Designing a minibinder against a death-on-curing toxin

The binder covers a largely helical surface of a type II toxin-antitoxin system death-on-curing family toxin from Eubacteriales, where hydrophobic side chains lie among charged and polar ones. Nothing here is measured: the structures are predictions, and every verdict on binding is drawn from them.

Target sequence: MINLTLEEVLLLHEKLLNITDGLAGTRDLGLLESALYGVLQGFGNEEAYPTPEQRAARLAFSITQNHPFLDGNKRTAMLVMLMTLRLNQVQIRYSQQELIRLGFSVADGSLGYEGILNWINHHKLQGSDG

Starting binder, 94 residues: ERAARAARFFLSLLRRPTPSQERIMRALFRKFRAEYRALRRRGGSSSDDDFDEDLAVFLRFLRRAREVDFGGLTPEELEFARDLFSVFFIDEDD

Structure prediction before any mutation:
Amino acid sequence: MINLTLEEVLLLHEKLLNITDGLAGTRDLGLLESALYGVLQGFGNEEAYPTPEQRAARLAFSITQNHPFLDGNKRTAMLVMLMTLRLNQVQIRYSQQELIRLGFSVADGSLGYEGILNWINHHKLQGSDG
Amino acid sequence: ERAARAARFFLSLLRRPTPSQERIMRALFRKFRAEYRALRRRGGSSSDDDFDEDLAVFLRFLRRAREVDFGGLTPEELEFARDLFSVFFIDEDD
């Protein structure tokens, strides 16, 4: 399974905010580390989030909830989710409005981890080979 | 592998522009975002075909700013470009 590194997520956030006229920078780097390391947790040989869909959903939830950045936590959480899926051959299709609604719903607490996972599964393309 | 290559390609577009490339790219993206949001407020189409046209315009702006030819993108690279484009318009509360 391919995961974004801490450095890659920091770079994505910095560039995303600089291009979209947002305030770059972290509020608390430890909260970002906690979100990223949390998806790698397991008990012995059992991973807590063994599928790309589960890891992507946990990442979106944790980055949004932990609020590790000064600005752009929603946008970064959504991009990290989408890239985790793409990097691991999970094909999804969504409209721009569906993604905007997802980001808002996660940020306002209407959707948790399971809601995000359900969203991902409902948007998966059938017959995707990777 | 192909998705990983596509993701690395688009990450490289966001990395290490020269200061002048960065200024140009920011100006082009800011202009494109403003025009796109104005179009959507006036009741522009939300079909997938219209989204693909808007994505093509966005990639042309990025090409000009970075002088990188986006022609011949794989389907996976196009999907990543769609993700990036979609995320740029998510509003933050601050």

Every mutation is in the binder. Each variant is built on and compared with the current lead, initially the starting design.

Problem 1. Phe29 in helix 2 touches target Ile19 and Thr20, Arg33 sits near the like-charged target Arg75, and Glu79 in helix 4 pairs with target Arg86 and Arg93. What do F29V, R33Y and E79I do?

Solution. Predicted binding is reduced, and the binder cannot be placed reliably. Lost aromatic packing and salt bridges may outweigh any relief from repulsion.

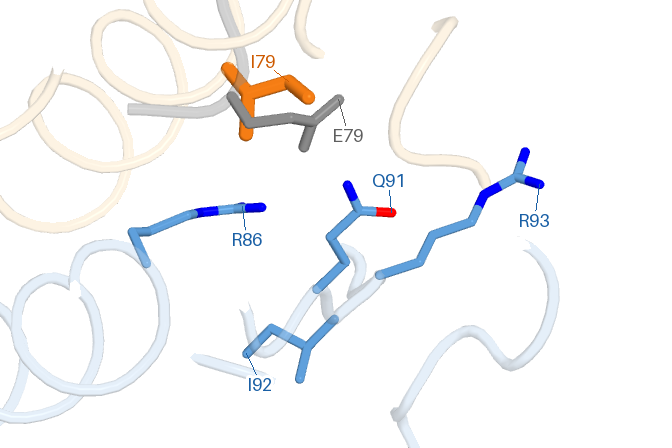
E79I is shown with target Arg86 and Arg93, with the old side chain gray, the new one orange and target residues blue. Dashes in these pictures mark polar contacts in a single prediction; a bond that most other predictions lack is treated as absent in the text.

Problem 2. Leu14 contacts target Lys15, Phe85 grazes target Gln96, and tail residue Glu92 binds target Lys74 and Arg75. How do L14Q, F85H and E92Q fare?

Solution. Predicted affinity falls, leaving the binding mode uncertain. Making two hydrophobic positions polar could contribute, but the effects cannot be separated.

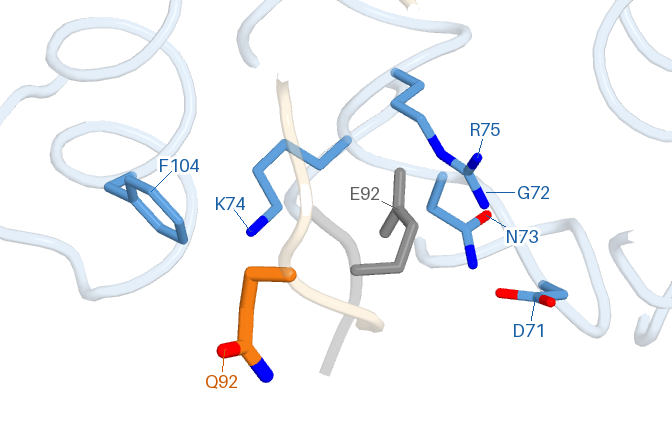
E92Q is shown with target Asp71, Lys74 and Arg75.

Problem 3. Ala4 in helix 1 touches target Leu87, while Asp83 in helix 4 meets target Leu82, Arg86 and Tyr94. What follows from A4R and D83I?

Solution. Predicted binding is improved, and this becomes the current lead. Arg4 forms a salt bridge with target Glu8 and a hydrogen bond to the Asn3 backbone. Ile83 nestles against target Leu82, Met83 and Arg86, a partly greasy site that plausibly prefers a hydrocarbon to a carboxylate. Either mutation could be responsible.

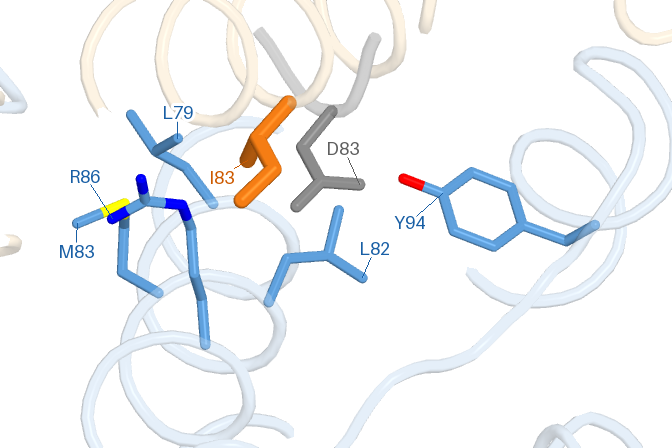
D83I is shown with target Leu82, Met83, Arg86 and Tyr94.

Problem 4. Ala3 skims target Arg86 and Leu87, Asp48 in helix 3 skims target Arg93, and Glu79 rests against target Arg86. What about A3D, D48L and E79Y?

Solution. The variant is expected to be a weaker binder. Asp3 pairs with target Arg86, Leu48 reaches Ser95, and Tyr79 contacts Arg86, Gln91 and Ile92. Lost contacts at binder Arg4 and Ile90 may offset these gains.

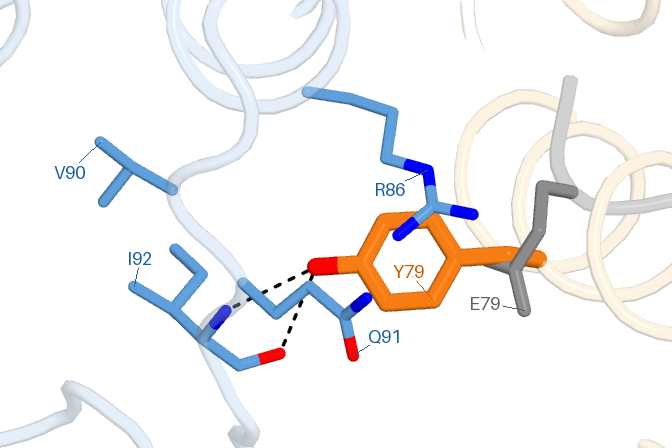
E79Y is shown with target Arg86, Gln91 and Ile92.

Problem 5. Binder Leu11 meets target Leu11, Leu12 and Lys15, Arg40 touches target Gln97, and Ser86 hydrogen-bonds to target Tyr94 and Gln96. How do L11A, R40W and S86T perform?

Solution. Predicted affinity falls sharply, with no dependable complex. Alanine probably gives up hydrophobic contact, and the two larger residues may crowd their sites.

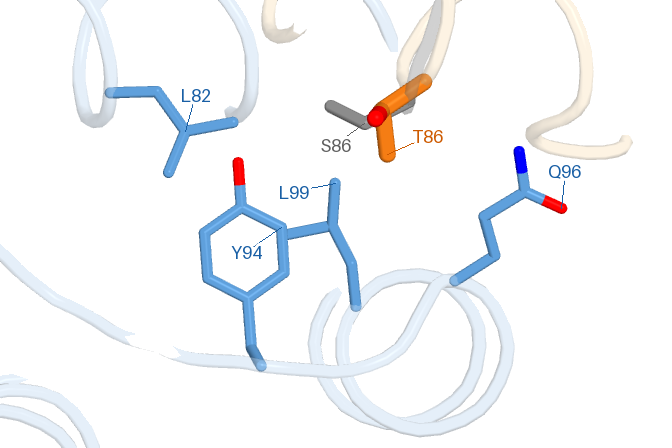
S86T is shown with target Leu82, Tyr94 and Gln96.

Problem 6. Leu84 in helix 4 lies against target Ile19 and Leu79, and Glu92 binds the target's Gly72 to Arg75 stretch. What do L84A and E92S do?

Solution. Predicted binding is reduced and the placement is doubtful. Trimming Leu84 may leave a hydrophobic gap, though Ser92 could also contribute.

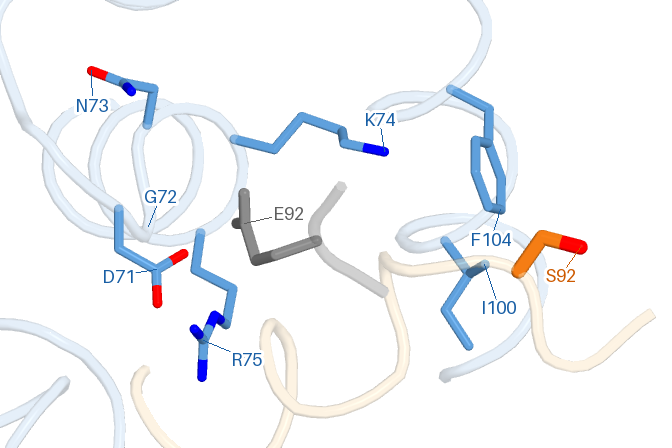
E92S is shown with target Lys74 and Arg75, with the variant overlaid on the earlier pose.

Problem 7. Arg4 engages target Asn3 and Glu8, and the Asp91 backbone bonds to target Lys74. What happens with R4V and D91E?

Solution. Predicted binding is essentially unchanged, so the current lead stays. Val4 touches target Ile2, while Glu91 keeps the backbone bond and reaches target Phe104. The Arg4 salt bridge seems replaceable.

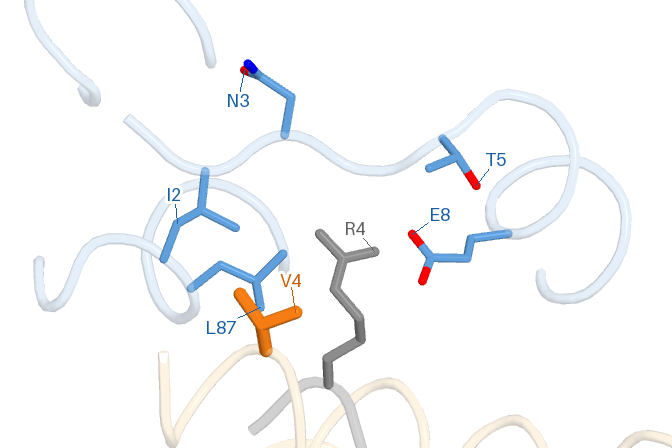
R4V is shown with target Ile2, Asn3 and Glu8.

Problem 8. Leu84 touches target Ile19 and Leu79, Phe85 brushes target Gln96, and Glu92 pairs with target Arg75. How do L84G, F85L and E92S fare?

Solution. A weaker binder is expected, with no trustworthy placement. Glycine removes the packing side chain and tends to loosen helices, but E92S again clouds the interpretation.

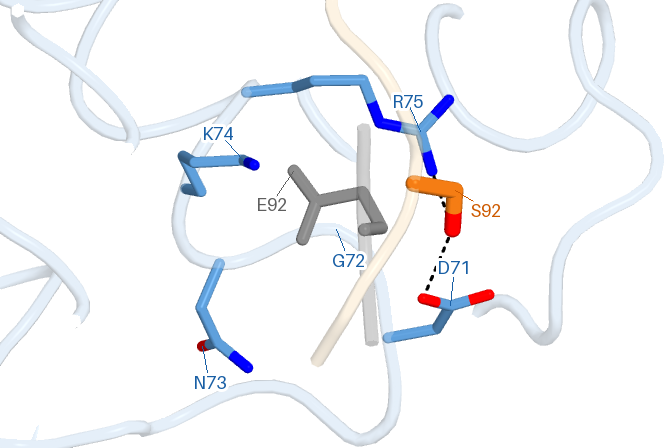
E92S is shown with target Asp71, Lys74 and Arg75.

Problem 9. Arg16 has no lasting partner, Tyr36 in helix 2 bonds to the backbone of target Gln96 and Gln97, and Ile83 meets target Leu82, Met83 and Arg86. What follows from R16N, Y36L and I83D?

Solution. Predicted affinity falls and the complex is poorly defined. The result fits a hydrophobic preference at binder position 83, although losing the ring at 36 may also matter.

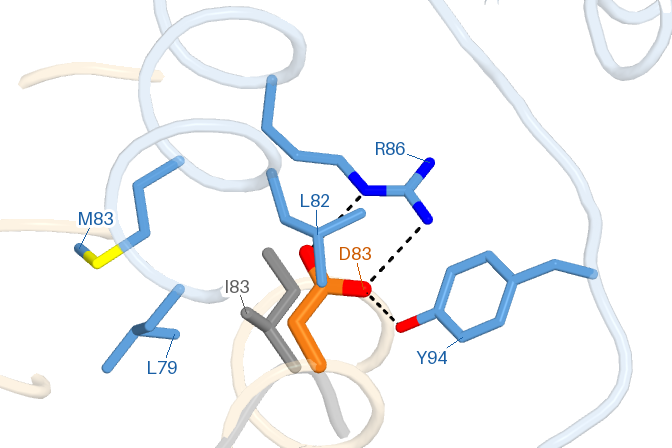
I83D is shown with target Leu82, Met83 and Arg86.

Problem 10. Tyr36 bonds to target Gln96 and Gln97, Glu92 pairs with target Arg75, and Asp94 grazes target His67 and Lys74. What do Y36H, E92Q and D94S do?

Solution. Predicted binding is reduced, and no reliable arrangement emerges. Histidine may be too polar here, or the tail may miss its negative charge.

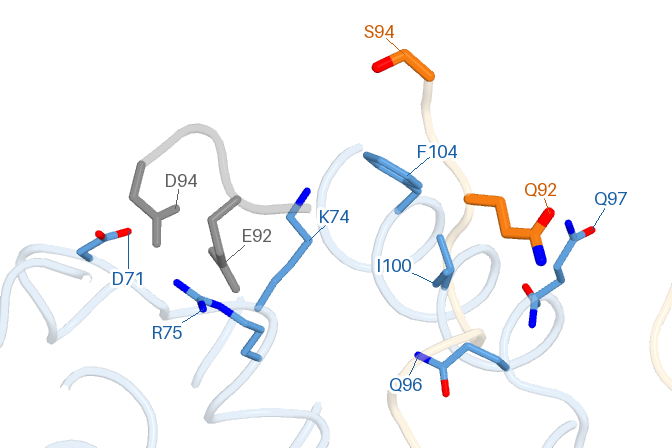
E92Q and D94S are shown with target Lys74, Arg75 and Phe104, with the variant overlaid on the earlier pose.

Problem 11. Glu1 skims target Ile2, loop residue Pro17 has no lasting partner, and Tyr36 bonds to target Gln96 and Gln97. How do E1S, P17L and Y36F perform?

Solution. Predicted affinity rises greatly, making this the current lead. Phe36 settles against target Ile100, and binder Glu22 gains a salt bridge with target Lys15. Ser1 and Leu17 make only glancing contact. A nonpolar ring may suit position 36, but replacing proline could also reshape the loop.

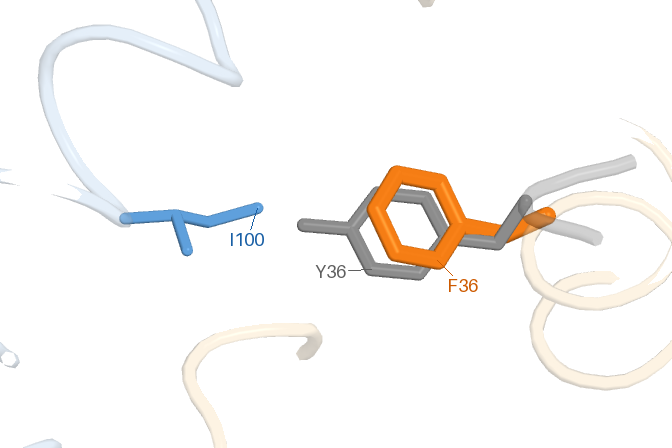
Y36F is shown with target Ile100, with the old binder overlaid on the new pose.

Problem 12. Met25 in helix 2 touches target Ile19, Phe51 in helix 3 touches target Gln96, and Glu92 bonds to the target backbone from Asn73 to Arg75. What about M25R, F51Y and E92D?

Solution. This is expected to be a weaker binder. Arg25 bonds to the backbone of target Asn18 and Thr20, Tyr51 loses contact, and Asp92 pairs with target Arg75. The new polar contacts apparently fail to repay the lost packing.

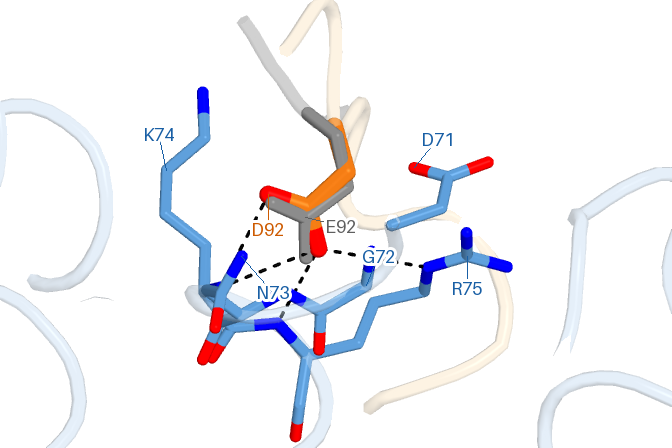
E92D is shown with target Asp71, Lys74 and Arg75.

Problem 13. Ala3 touches target Leu87, Glu79 touches target Arg86, and Glu92 holds the target's Gly72 to Arg75 stretch. What follows from A3L, E79A and E92P?

Solution. Predicted binding is about the same, and the current lead is kept. Leu3 reaches target Arg86 and Gln89, Ala79 only brushes Arg86, and Pro92 disengages. Neither glutamate appears essential here, though Leu3 may mask a cost.

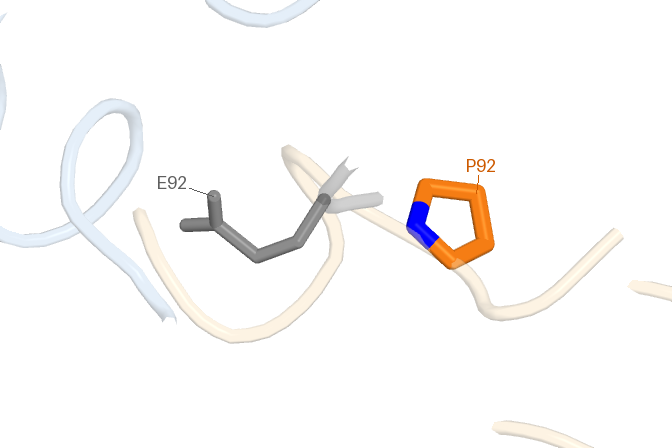
E92P is shown with the old binder overlaid on the new pose and no target residue near enough to draw.

Problem 14. Phe80 covers target Met83, Arg86 and Leu87, Val87 meets target Leu16, Met78 and Leu79, and Ile90 sits among target Lys74, Arg75, Met78, Leu99 and Ile100. How do F80A, V87I and I90V fare?

Solution. Predicted binding is greatly reduced, and the binder shifts position. Ala80 loses contact, while Ile87 and Val90 merely graze target Met83 and Arg86, respectively. This hydrophobic row probably depends on a close fit.

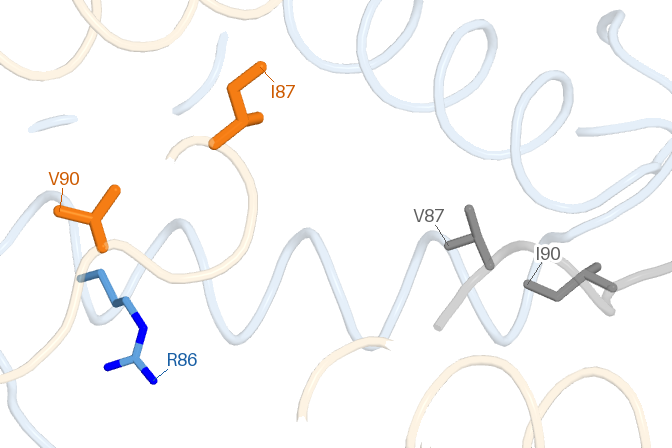
V87I and I90V are shown with target Arg86, with the old binder overlaid on the new pose.

Problem 15. Ala3 touches target Leu87, while Leu13 and Asp94 have no lasting partners. What do A3L, L13V and D94Q do?

Solution. A stronger binder is expected, and it becomes the current lead. Leu3 lies against target Arg86 and Gln89, Gln94 reaches target Phe104, and Val13 stays clear. Added contact at both chain ends may help, although A3L brought no net gain in its earlier combination.

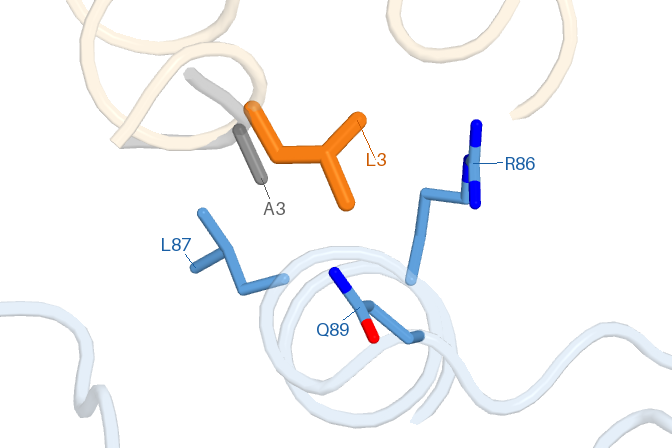
A3L is shown with target Arg86, Leu87 and Gln89.

Problem 16. Phe51 now rests on target Arg93, and Phe85 brushes target Gln96. What happens with F51E and F85Q?

Solution. Predicted affinity falls steeply and the binder docks differently. Glu51 lands by target Lys74 and the like-charged Asp71, while Gln85 has no partner. The lost rings may have supported the binder's own fold as well as the interface.

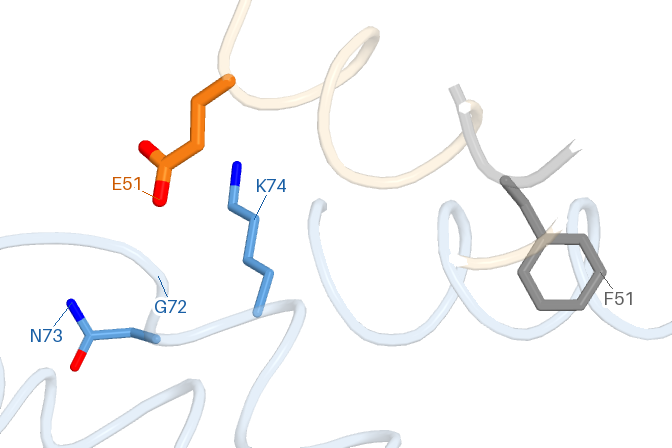
F51E is shown with target Gly72, Asn73 and Lys74, with the old binder overlaid on the new pose.

The best design is variant 15, carrying E1S, A3L, A4R, L13V, P17L, Y36F, D83I and D94Q. Its predicted binding is greatly improved over the start, and its interface is modelled with confidence.

Final sequence: SRLRRAARFFLSVLRRLTPSQERIMRALFRKFRAEFRALRRRGGSSSDDDFDEDLAVFLRFLRRAREVDFGGLTPEELEFARILFSVFFIDEDQ

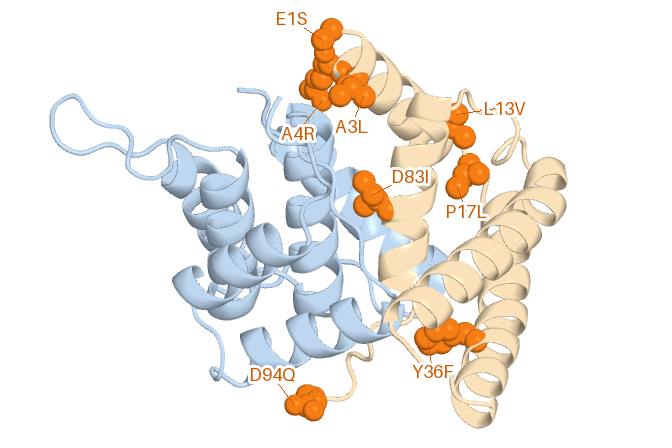
The final complex shows the target in pale blue, the binder in pale orange and side chains changed from the start as orange spheres.

The predictions favor a hydrophobic face on and just after binder helix 4. Phe80, Ile83, Leu84, Val87, Phe88 and Ile90 cover target Leu16, Ile19, Met78, Leu79, Leu82, Met83 and their neighbors. They also favor binder Leu11 against target Leu12, Met25 and Phe29 by target Ile19 and Thr20, a nonpolar ring at 36 against target Ile100, and phenylalanine at 51 and 85. Around this core, complementary charges meet target Glu8, Lys15, Asp21, Arg86 and Arg93, while binder positions 4, 79 and 92 can tolerate other side chains in some combinations. Because mutations come in groups, these preferences remain inferences. The predictions argue against shrinking the central hydrophobic residues, making them polar, or trading their packing for extra hydrogen bonds.